Side-chain swaps in a nanobody designed against a bacterial RNA helicase

The target was a bacterial RNA helicase, or possibly one domain of it, with the sequence: MYTIKLMNEYLHGPIWIYDEDGYIRRKYPLIDNNEELQRLNEQARKLYDSFYSFDENDNACTFNEDEYKAAHKEMVEIIKKIIQKLEEINNNDFVIEDYITKDIVD

The starting binder was a nanobody (VHH) with the sequence: QVQLVESGGGVVQPGRSLRLSCAASGFTSLIDIMGWYRQAPGKQRELVASIVVRYDLDNYADSVKGRFTISRDNSKNTMYLQMNSLKPEDTAVYYCATFRRVRGTLYAYWGQGTQVTVSS

The two are predicted to dock like this:
């Protein structure tokens, strides 16, 4: 049973694919070939990445907590659409672990 | 001392190929993400390709999908960008970048850039 973990990380969309042995997979056609999932994944990535800013004089990037909090509902809405689409295409192929909306609720 | 050294830029005709290299040195721990960015005159710097190093997960901007390939030399801290079927719109300064997350903080390191010019 594959596991789809939903997690935010800079320069990678929220969809992370783990195989039965717990290894991350580069390719998973069920998800890779779904245009709506790829669009939503990119939308969430762009939103999350927008909270980071870079300074040529400081290697430590700034994460804008106020913008992140203000975008809370928007991020949750995107992730819920991703979960809905994943559930629509799932035929006992994977389980979903959502670490994005859970963290926000708790 | 962290250093990123780009090479391989130049002037080429449309339809030709270039291979960019980025040698990373001075890192005492793992690099999480490596990437190529580009900036054309009067435009914002944009992501071209990235790779999550631990898992070799590559990503590409829509404008370069199918033409550009990011890769790494596993024996060296070196990243490559193979640029095929070059177009005048690919003309830009290309920057390599690395990103490392330590205790929640993302650290970014940038090279000085290498010029790619695609013109007839």
């Amino acid at each position: 049973m594959y596991t789809i973990k939903l997690m935010n990380e800079y320069l990678h969309g929220p969809i992370w694919i783990y195989d039965e042995d717990g290894y991350i997979r580069r390719k998973y056609p069920l998800i890779d070939n779904n245009e709506e999932l790829q669009r939503l994944n990119e939308q969430a990535r762009k939103l999350y990445d927008s909270f980071y800013s870079f300074d040529e004089n400081d290697n430590a990037c700034t994460f804008n907590e106020d913008e992140y909090k203000a975008a809370h509902k928007e991020m949750v809405e995107i992730i819920k659409k991703i979960i809905q689409k994943l559930e629509e295409i799932n035929n006992n192929d994977f389980v979903i672990e959502d670490y994005i909306t859970k963290d926000i609720v708790d | 001392q962290v250093q990123l050294v780009e090479s391989g830029g130049g002037v080429v005709q449309p339809g030709r190929s270039l291979r960019l290299s980025c040698a990373a040195s001075g890192f005492t721990s793992l690099i999480d993400i490596m990437g190529w960015y580009r900036q054309a005159p009067g435009k914002q710097r944009e992501l071209v390709a990235s790779i999550v190093v631990r898992y070799d997960l590559d990503n590409y901007a829509d404008s370069v999908k199918g033409r550009f390939t990011i890769s790494r030399d596993n024996s060296k801290n070196t990243m490559y960008l193979q640029m095929n079927s070059l177009k005048p719109e690919d003309t830009a300064v290309y920057y390599c970048a690395t990103f490392r997350r330590v205790r929640g903080t993302l650290y970014a390191y940038w090279g000085q850039g290498t010029q790619v010019t695609v013109s007839s």

Residues were numbered sequentially along each chain, not by an antibody scheme. The site consisted mostly of target loops. The binder's CDR3 lay against target Glu9, Tyr10, Leu11, Tyr52, Phe54 and the stretch from Asn59 to Cys61, while CDR2 met target His12, Ile24, Arg26 and the strand residue Trp16. Binder Ile33 in CDR1 and the framework residues Tyr37, Leu47 and Trp110 added contacts around target Tyr10, Leu11 and Phe54.

Every structure and outcome here reflected a computational model's view of the interface, not a laboratory measurement. Each mutant was made from, and compared with, the current lead, which at first was the starting design.

1. Binding was evaluated for aspartate in place of Tyr107 in CDR3, which was predicted to hurt binding severely. The tyrosine had rested against target Asn59 and Ala60, whereas the mutant could not be placed on the target with confidence. A short, charged side chain was probably a poor substitute for a broad ring covering this uncharged stretch of loop. The swap was dropped.

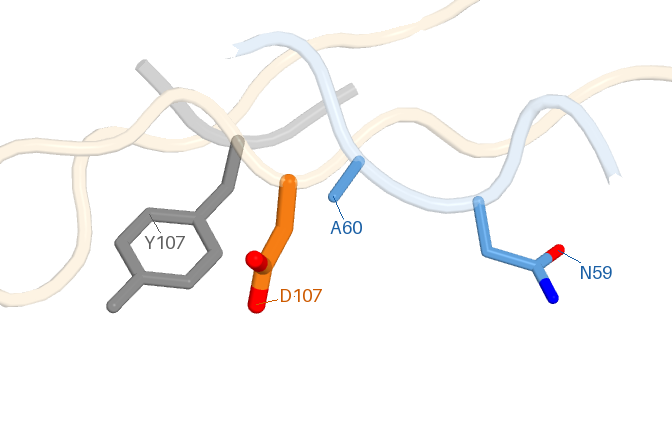
Aspartate in place of binder Tyr107 beside target Asn59 and Ala60, with the old side chain gray, the new one orange and target residues blue. Here and below, any dashes link polar atoms that lie close in one sampled model; the discussion ignores those that don't recur across predictions.

2. The model estimated that aspartate in place of Ser50 in CDR2 greatly diminished binding. The serine had only grazed target Leu11, and no reliable arrangement of the complex emerged for the mutant. The position may have had little room for a larger group, and burying a carboxylate beside a leucine would also have been costly. Serine stayed.

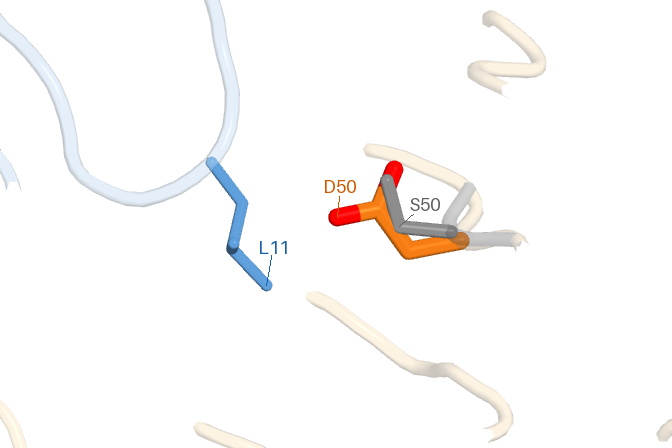
Aspartate in place of binder Ser50, overlaid on the earlier design's pose, with target Leu11.

3. The form of the binder with valine in place of Arg100 in CDR3 was predicted to grip the target about as tightly as the current lead. Neither residue made a lasting contact with the target, which probably explained why removing a long, positively charged side chain mattered so little. The swap was not carried forward.

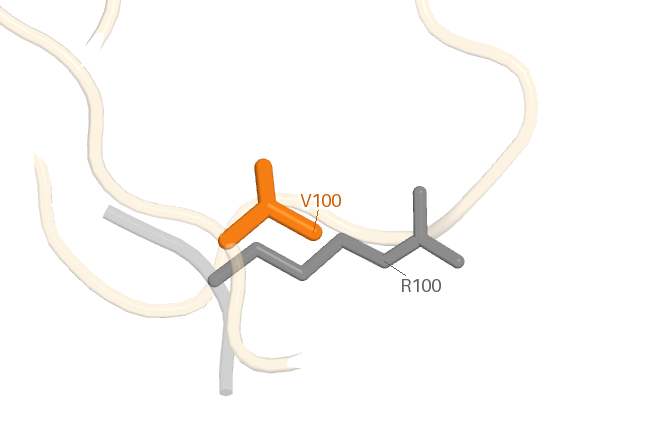
Valine in place of binder Arg100, with no target residue near enough to be drawn.

4. The binder was altered with isoleucine in place of Thr105 in CDR3, and its modelled grip stayed much as it was. Both side chains leaned on target Ala60. Isoleucine shares threonine's branching at the beta carbon but lacks its hydroxyl, so the result suggested that this contact did not need a polar group. Threonine was retained.

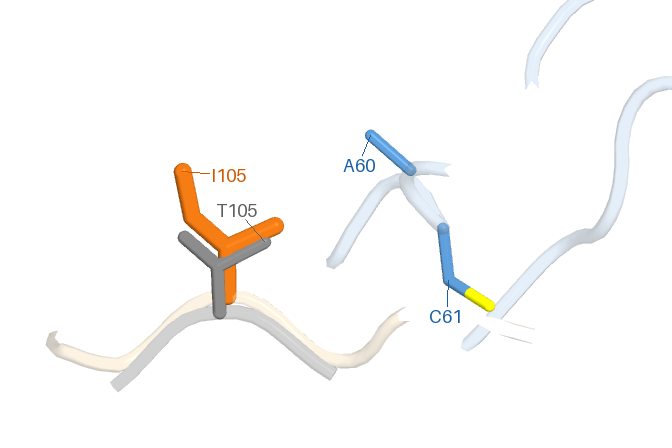
Isoleucine in place of binder Thr105, with target Ala60 and Cys61.

5. The mutant with tyrosine in place of Phe99 in CDR3 was predicted to be a far weaker binder than the current lead. The phenylalanine had nestled among target Tyr10, Leu11 and Phe54, but the mutant's position on the target was uncertain. Tyrosine differs only by a hydroxyl, which may have lacked space or a hydrogen-bonding partner in this hydrophobic cluster. The swap was discarded.

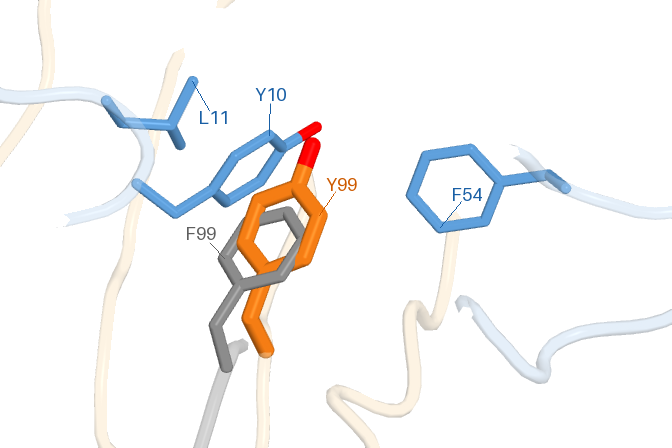
Tyrosine in place of binder Phe99, with target Tyr10, Leu11 and Phe54.

6. Binding was evaluated for histidine in place of Val52 in CDR2, which was predicted to help binding. The valine had simply lain against target His12. The histidine kept that contact, reached target Leu11 and formed a hydrogen bond to the backbone of target Tyr10. Its ring offered both a flat packing surface and polar nitrogens, and the bond to the main chain, which a valine side chain cannot make, was a likely source of the gain. This mutant became the current lead.

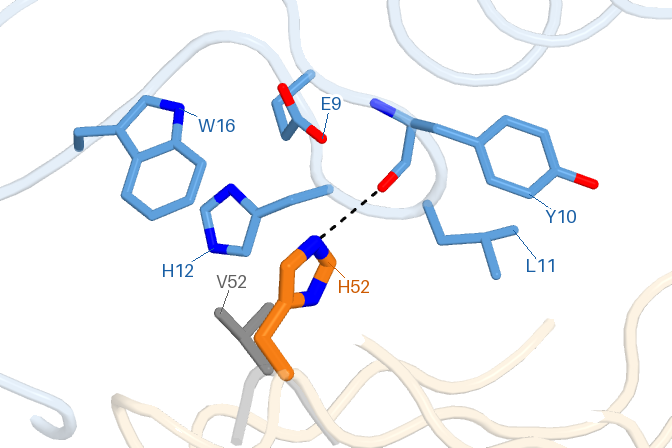
Histidine in place of binder Val52, with target Glu9, Tyr10, Leu11, His12 and Trp16.

7. The model estimated that tyrosine in place of Thr105 in CDR3 sharply diminished binding. Threonine had sat against target Ala60, and the mutant yielded no trustworthy pose. Because isoleucine had been tolerated here, the bulk or shape of the aromatic ring was a likelier cause than the loss of threonine's hydroxyl. The current lead was unchanged.

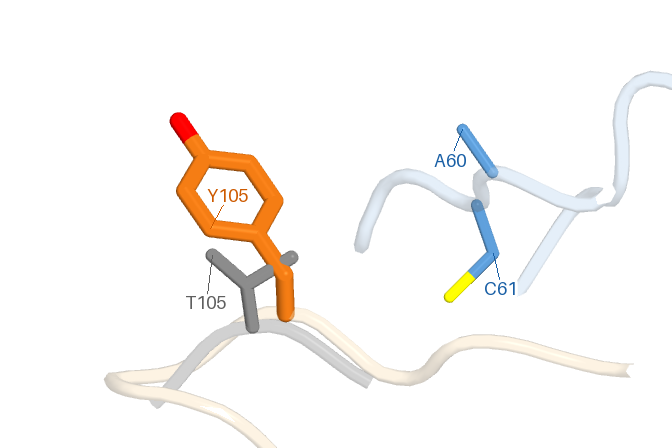
Tyrosine in place of binder Thr105, with target Ala60 and Cys61.

8. The form with methionine in place of Leu106 in CDR3 was predicted to grip the target much less tightly. Leucine had fitted against target Tyr10, Tyr52 and Cys61, with a main-chain hydrogen bond to Cys61. Methionine preserved all of this except the contact with target Tyr52. Nearby, binder Tyr107 and Tyr109 lost their packing against target Asn59, and binder Ala108 lost a backbone hydrogen bond to it. The branched leucine thus seemed to seat the adjoining stretch of CDR3 in a way that the flexible methionine could not, and it was kept.

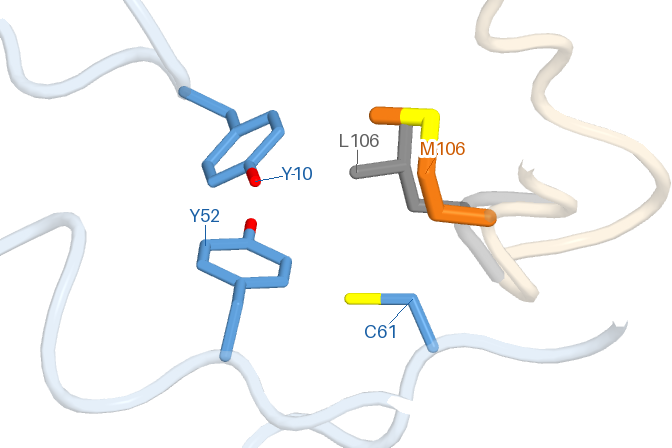
Methionine in place of binder Leu106, with target Tyr10, Tyr52 and Cys61.

9. With histidine in place of Tyr109 in CDR3, the binder's computed grip remained about the same. Either ring lay against target Asn59, so the smaller one apparently sufficed. Binder Ile33 lost its contact with target Leu11, at no evident overall cost. The swap was not adopted.

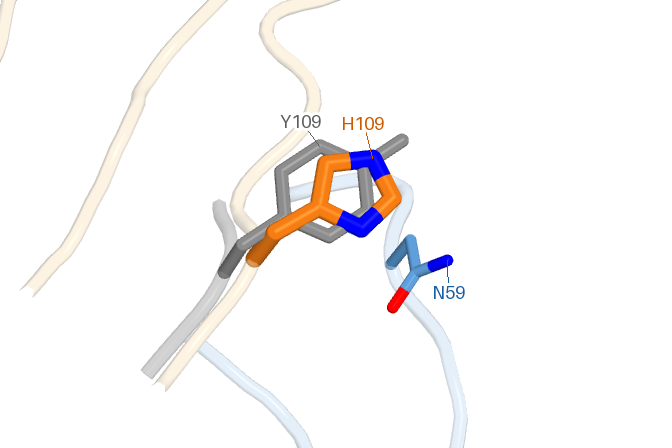
Histidine in place of binder Tyr109, with target Asn59.

10. The mutant with leucine in place of Ser50 in CDR2 was a much weaker binder than the current lead in the prediction. In that lead the serine packed against target Leu11, while the mutant found no dependable binding position. Leucine should have suited a hydrophobic neighbour chemically, so its failure alongside aspartate pointed to a shortage of space. Serine again stayed.

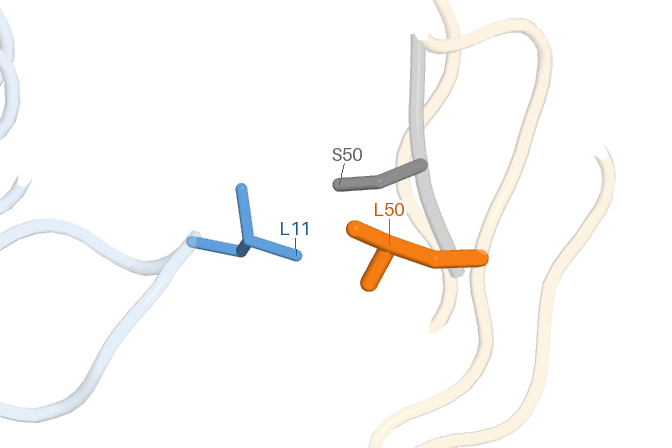
Leucine in place of binder Ser50, with target Leu11.

11. Binding was evaluated for leucine in place of Ala108 in CDR3, which was predicted to hurt binding. Like alanine, leucine touched target Phe54 and hydrogen-bonded through its backbone to target Asn59. However, the hydrogen bond between binder Tyr37 and target Tyr10 disappeared. The larger side chain may have shifted the fit enough to disturb that framework contact, and the swap was set aside.

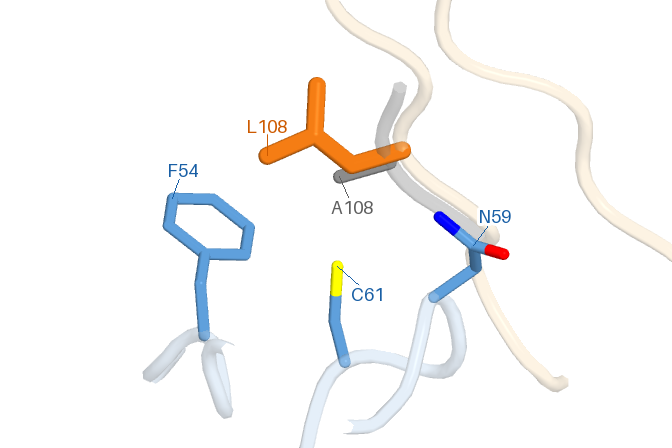
Leucine in place of binder Ala108, with target Phe54, Asn59 and Cys61.

12. The model estimated that leucine in place of the binder's own Asn59, in CDR2, boosted binding. The asparagine had made only glancing contact with target Leu11 and with the target's helical residues Glu42 and Arg45. Leucine packed against Leu11 and Arg45, although binder His52 no longer touched Leu11. A nonpolar side chain probably matched the target leucine, and perhaps the hydrocarbon stem of the arginine, better than an amide had. This mutant, which also carried His52, became the current lead.

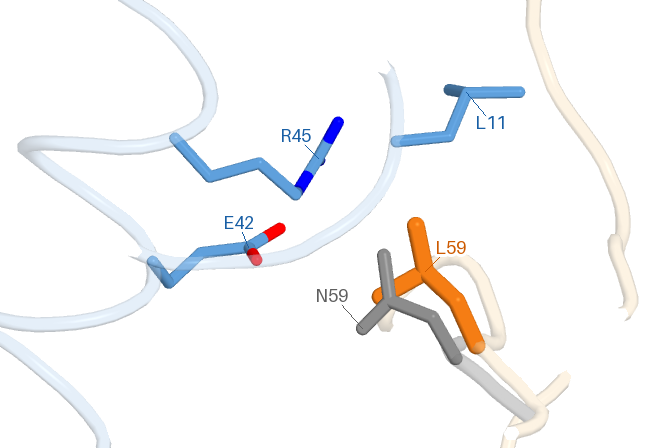
Leucine in place of binder Asn59, with target Leu11, Glu42 and Arg45.

13. The form with asparagine in place of Asp56 in CDR2 was expected to grip the target about as tightly as before. Aspartate had engaged target Arg26 through a salt bridge, packing and a backbone hydrogen bond, whereas the neutral asparagine merely brushed it. The contacts did not explain why this loss cost so little. Aspartate was retained.

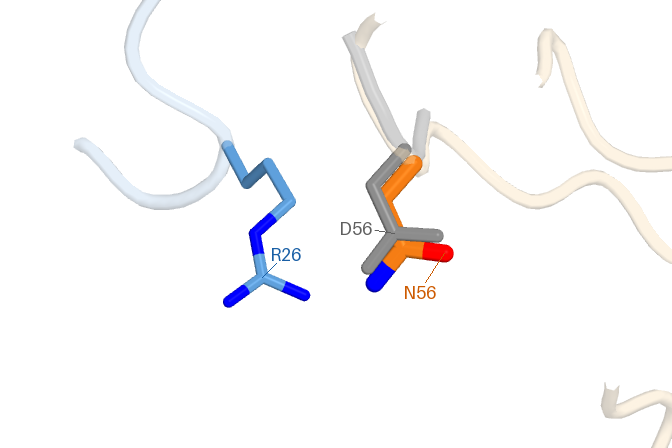
Asparagine in place of binder Asp56, with target Arg26.

14. The binder was altered with glutamate in place of Asp56, which left its predicted grip essentially as it was. The longer acid kept the salt bridge with target Arg26 but gave up the packing and the backbone hydrogen bond. Taken with the asparagine result, this suggested that the details of this pairing mattered little. The current lead stood.

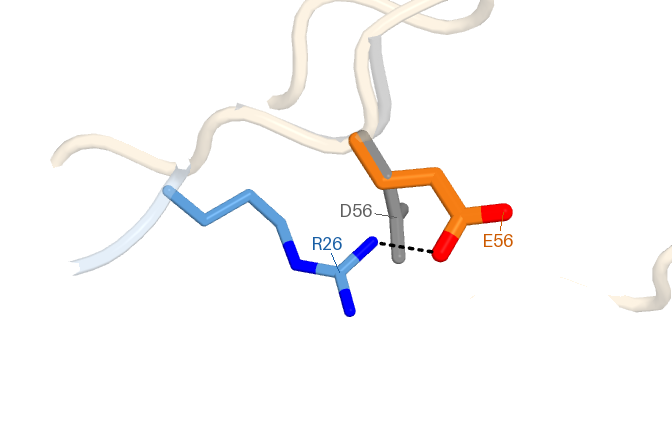
Glutamate in place of binder Asp56, with target Arg26.

15. The mutant with tyrosine in place of Phe99, now made in a binder carrying His52 and Leu59, was predicted to be a weaker binder than the current lead. This time tyrosine occupied the same cluster as phenylalanine, against target Tyr10, Leu11 and Phe54. Yet binder Tyr37 lost its hydrogen bond to target Tyr10, and binder Asp56 its backbone hydrogen bond to target Arg26. A potentially repulsive approach of binder Asp62 to target Glu42 also vanished, evidently without compensating. Accommodating the hydroxyl may have strained the surrounding interface, and the swap was again dropped.

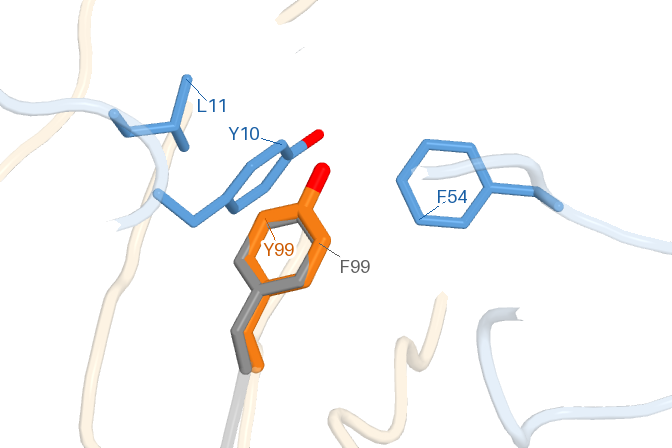
Tyrosine in place of binder Phe99, shown with target Tyr10, Leu11 and Phe54.

16. Binding was evaluated for methionine in place of binder Phe99, which was predicted neither to help nor to hurt appreciably. Methionine touched target Tyr10 and Phe54 but not Leu11, and binder Ile33 lost contact with target Tyr10. In exchange, binder Tyr37 reached target Phe54, binder His52 regained target Leu11, and binder Asp62 formed a salt bridge with target Lys46. These changes appeared to balance, implying that the position needed a nonpolar side chain more than an aromatic one. Phenylalanine was kept.

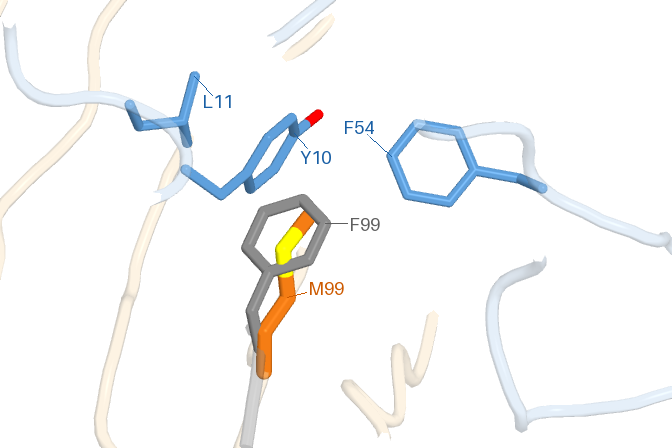
Methionine in place of binder Phe99, with target Tyr10, Leu11 and Phe54.

17. The model estimated that arginine in place of Ser50 in CDR2 diminished binding drastically. The serine made only slight contact with target Leu11 in the current lead, and the mutant could not be positioned with any certainty. Acidic, hydrophobic and basic replacements had now all fared badly, making their greater size the simplest shared explanation. The swap was rejected.

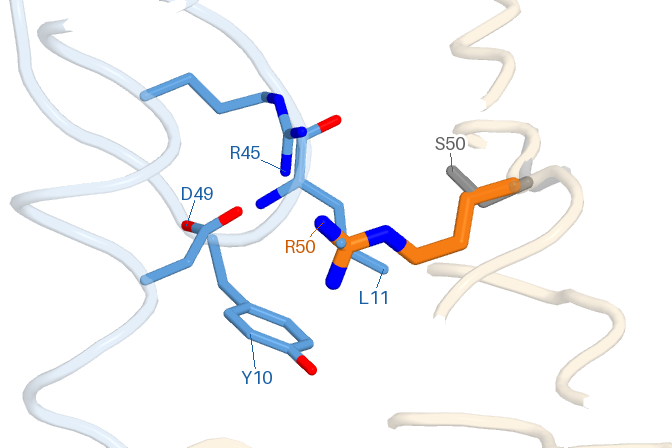
Arginine in place of binder Ser50, overlaid on the earlier design's pose, with target Tyr10, Leu11, Arg45 and Asp49.

18. The form with serine in place of Leu106 in CDR3 was predicted to grip the target far less tightly. Leucine had bridged target Tyr10, Tyr52 and Cys61, and no convincing complex was obtained for the mutant. Serine could in principle have made the same main-chain hydrogen bond to Cys61, so the missing hydrophobic bulk was the probable cause. Leucine was retained.

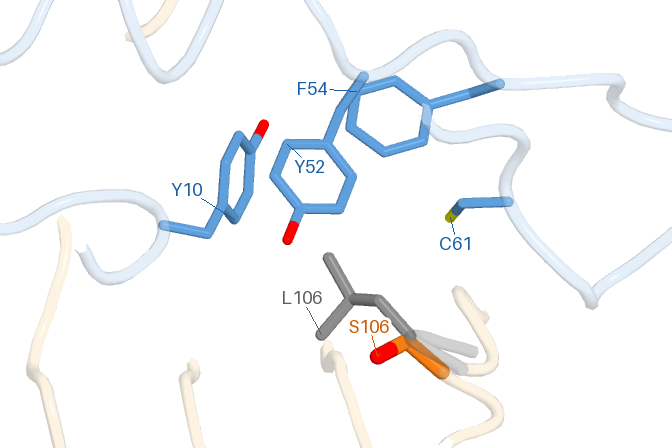
Serine in place of binder Leu106, overlaid on the earlier design's pose, with target Tyr10, Tyr52, Phe54 and Cys61.

The best design overall carried histidine in place of Val52 and leucine in place of Asn59, both in CDR2. Its interface was modelled with confidence, and it was predicted to bind far better than the starting design. Its sequence was: QVQLVESGGGVVQPGRSLRLSCAASGFTSLIDIMGWYRQAPGKQRELVASIHVRYDLDLYADSVKGRFTISRDNSKNTMYLQMNSLKPEDTAVYYCATFRRVRGTLYAYWGQGTQVTVSS

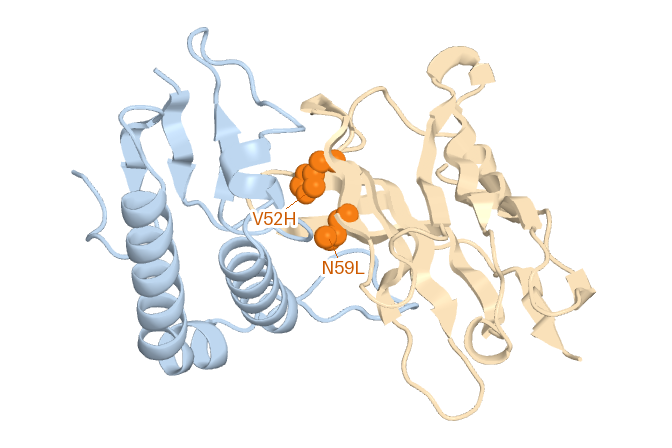
The whole final complex, with the target pale blue, the binder pale orange and the swapped binder side chains His52 and Leu59 as orange spheres.

Taken together, the predictions favored a binder that fitted closely around target Tyr10, Leu11 and Phe54 and paired its CDR3 backbone with target Asn59 and Cys61. Within CDR3, they favored a nonpolar phenylalanine or methionine at position 99, the branched leucine at 106, the aromatic tyrosine at 107 and the small alanine at 108. The hydrogen bond from framework Tyr37 to target Tyr10 also seemed worth preserving, although it was never tested directly. The gains came from CDR2, with a histidine at position 52 able to bond to the target backbone and a hydrophobic leucine at 59 covering target Leu11 and Arg45.

The predictions disfavored enlarging binder Ser50 or Ala108, putting tyrosine at binder position 99 or 105, exchanging Leu106 for methionine or serine, and placing aspartate at 107. Binder positions 56, 100 and 109 accepted the swaps tried, as 105 accepted isoleucine, but none brought a gain. On this target, side-chain shape around the hydrophobic patch appeared to count for more than the salt bridge to target Arg26.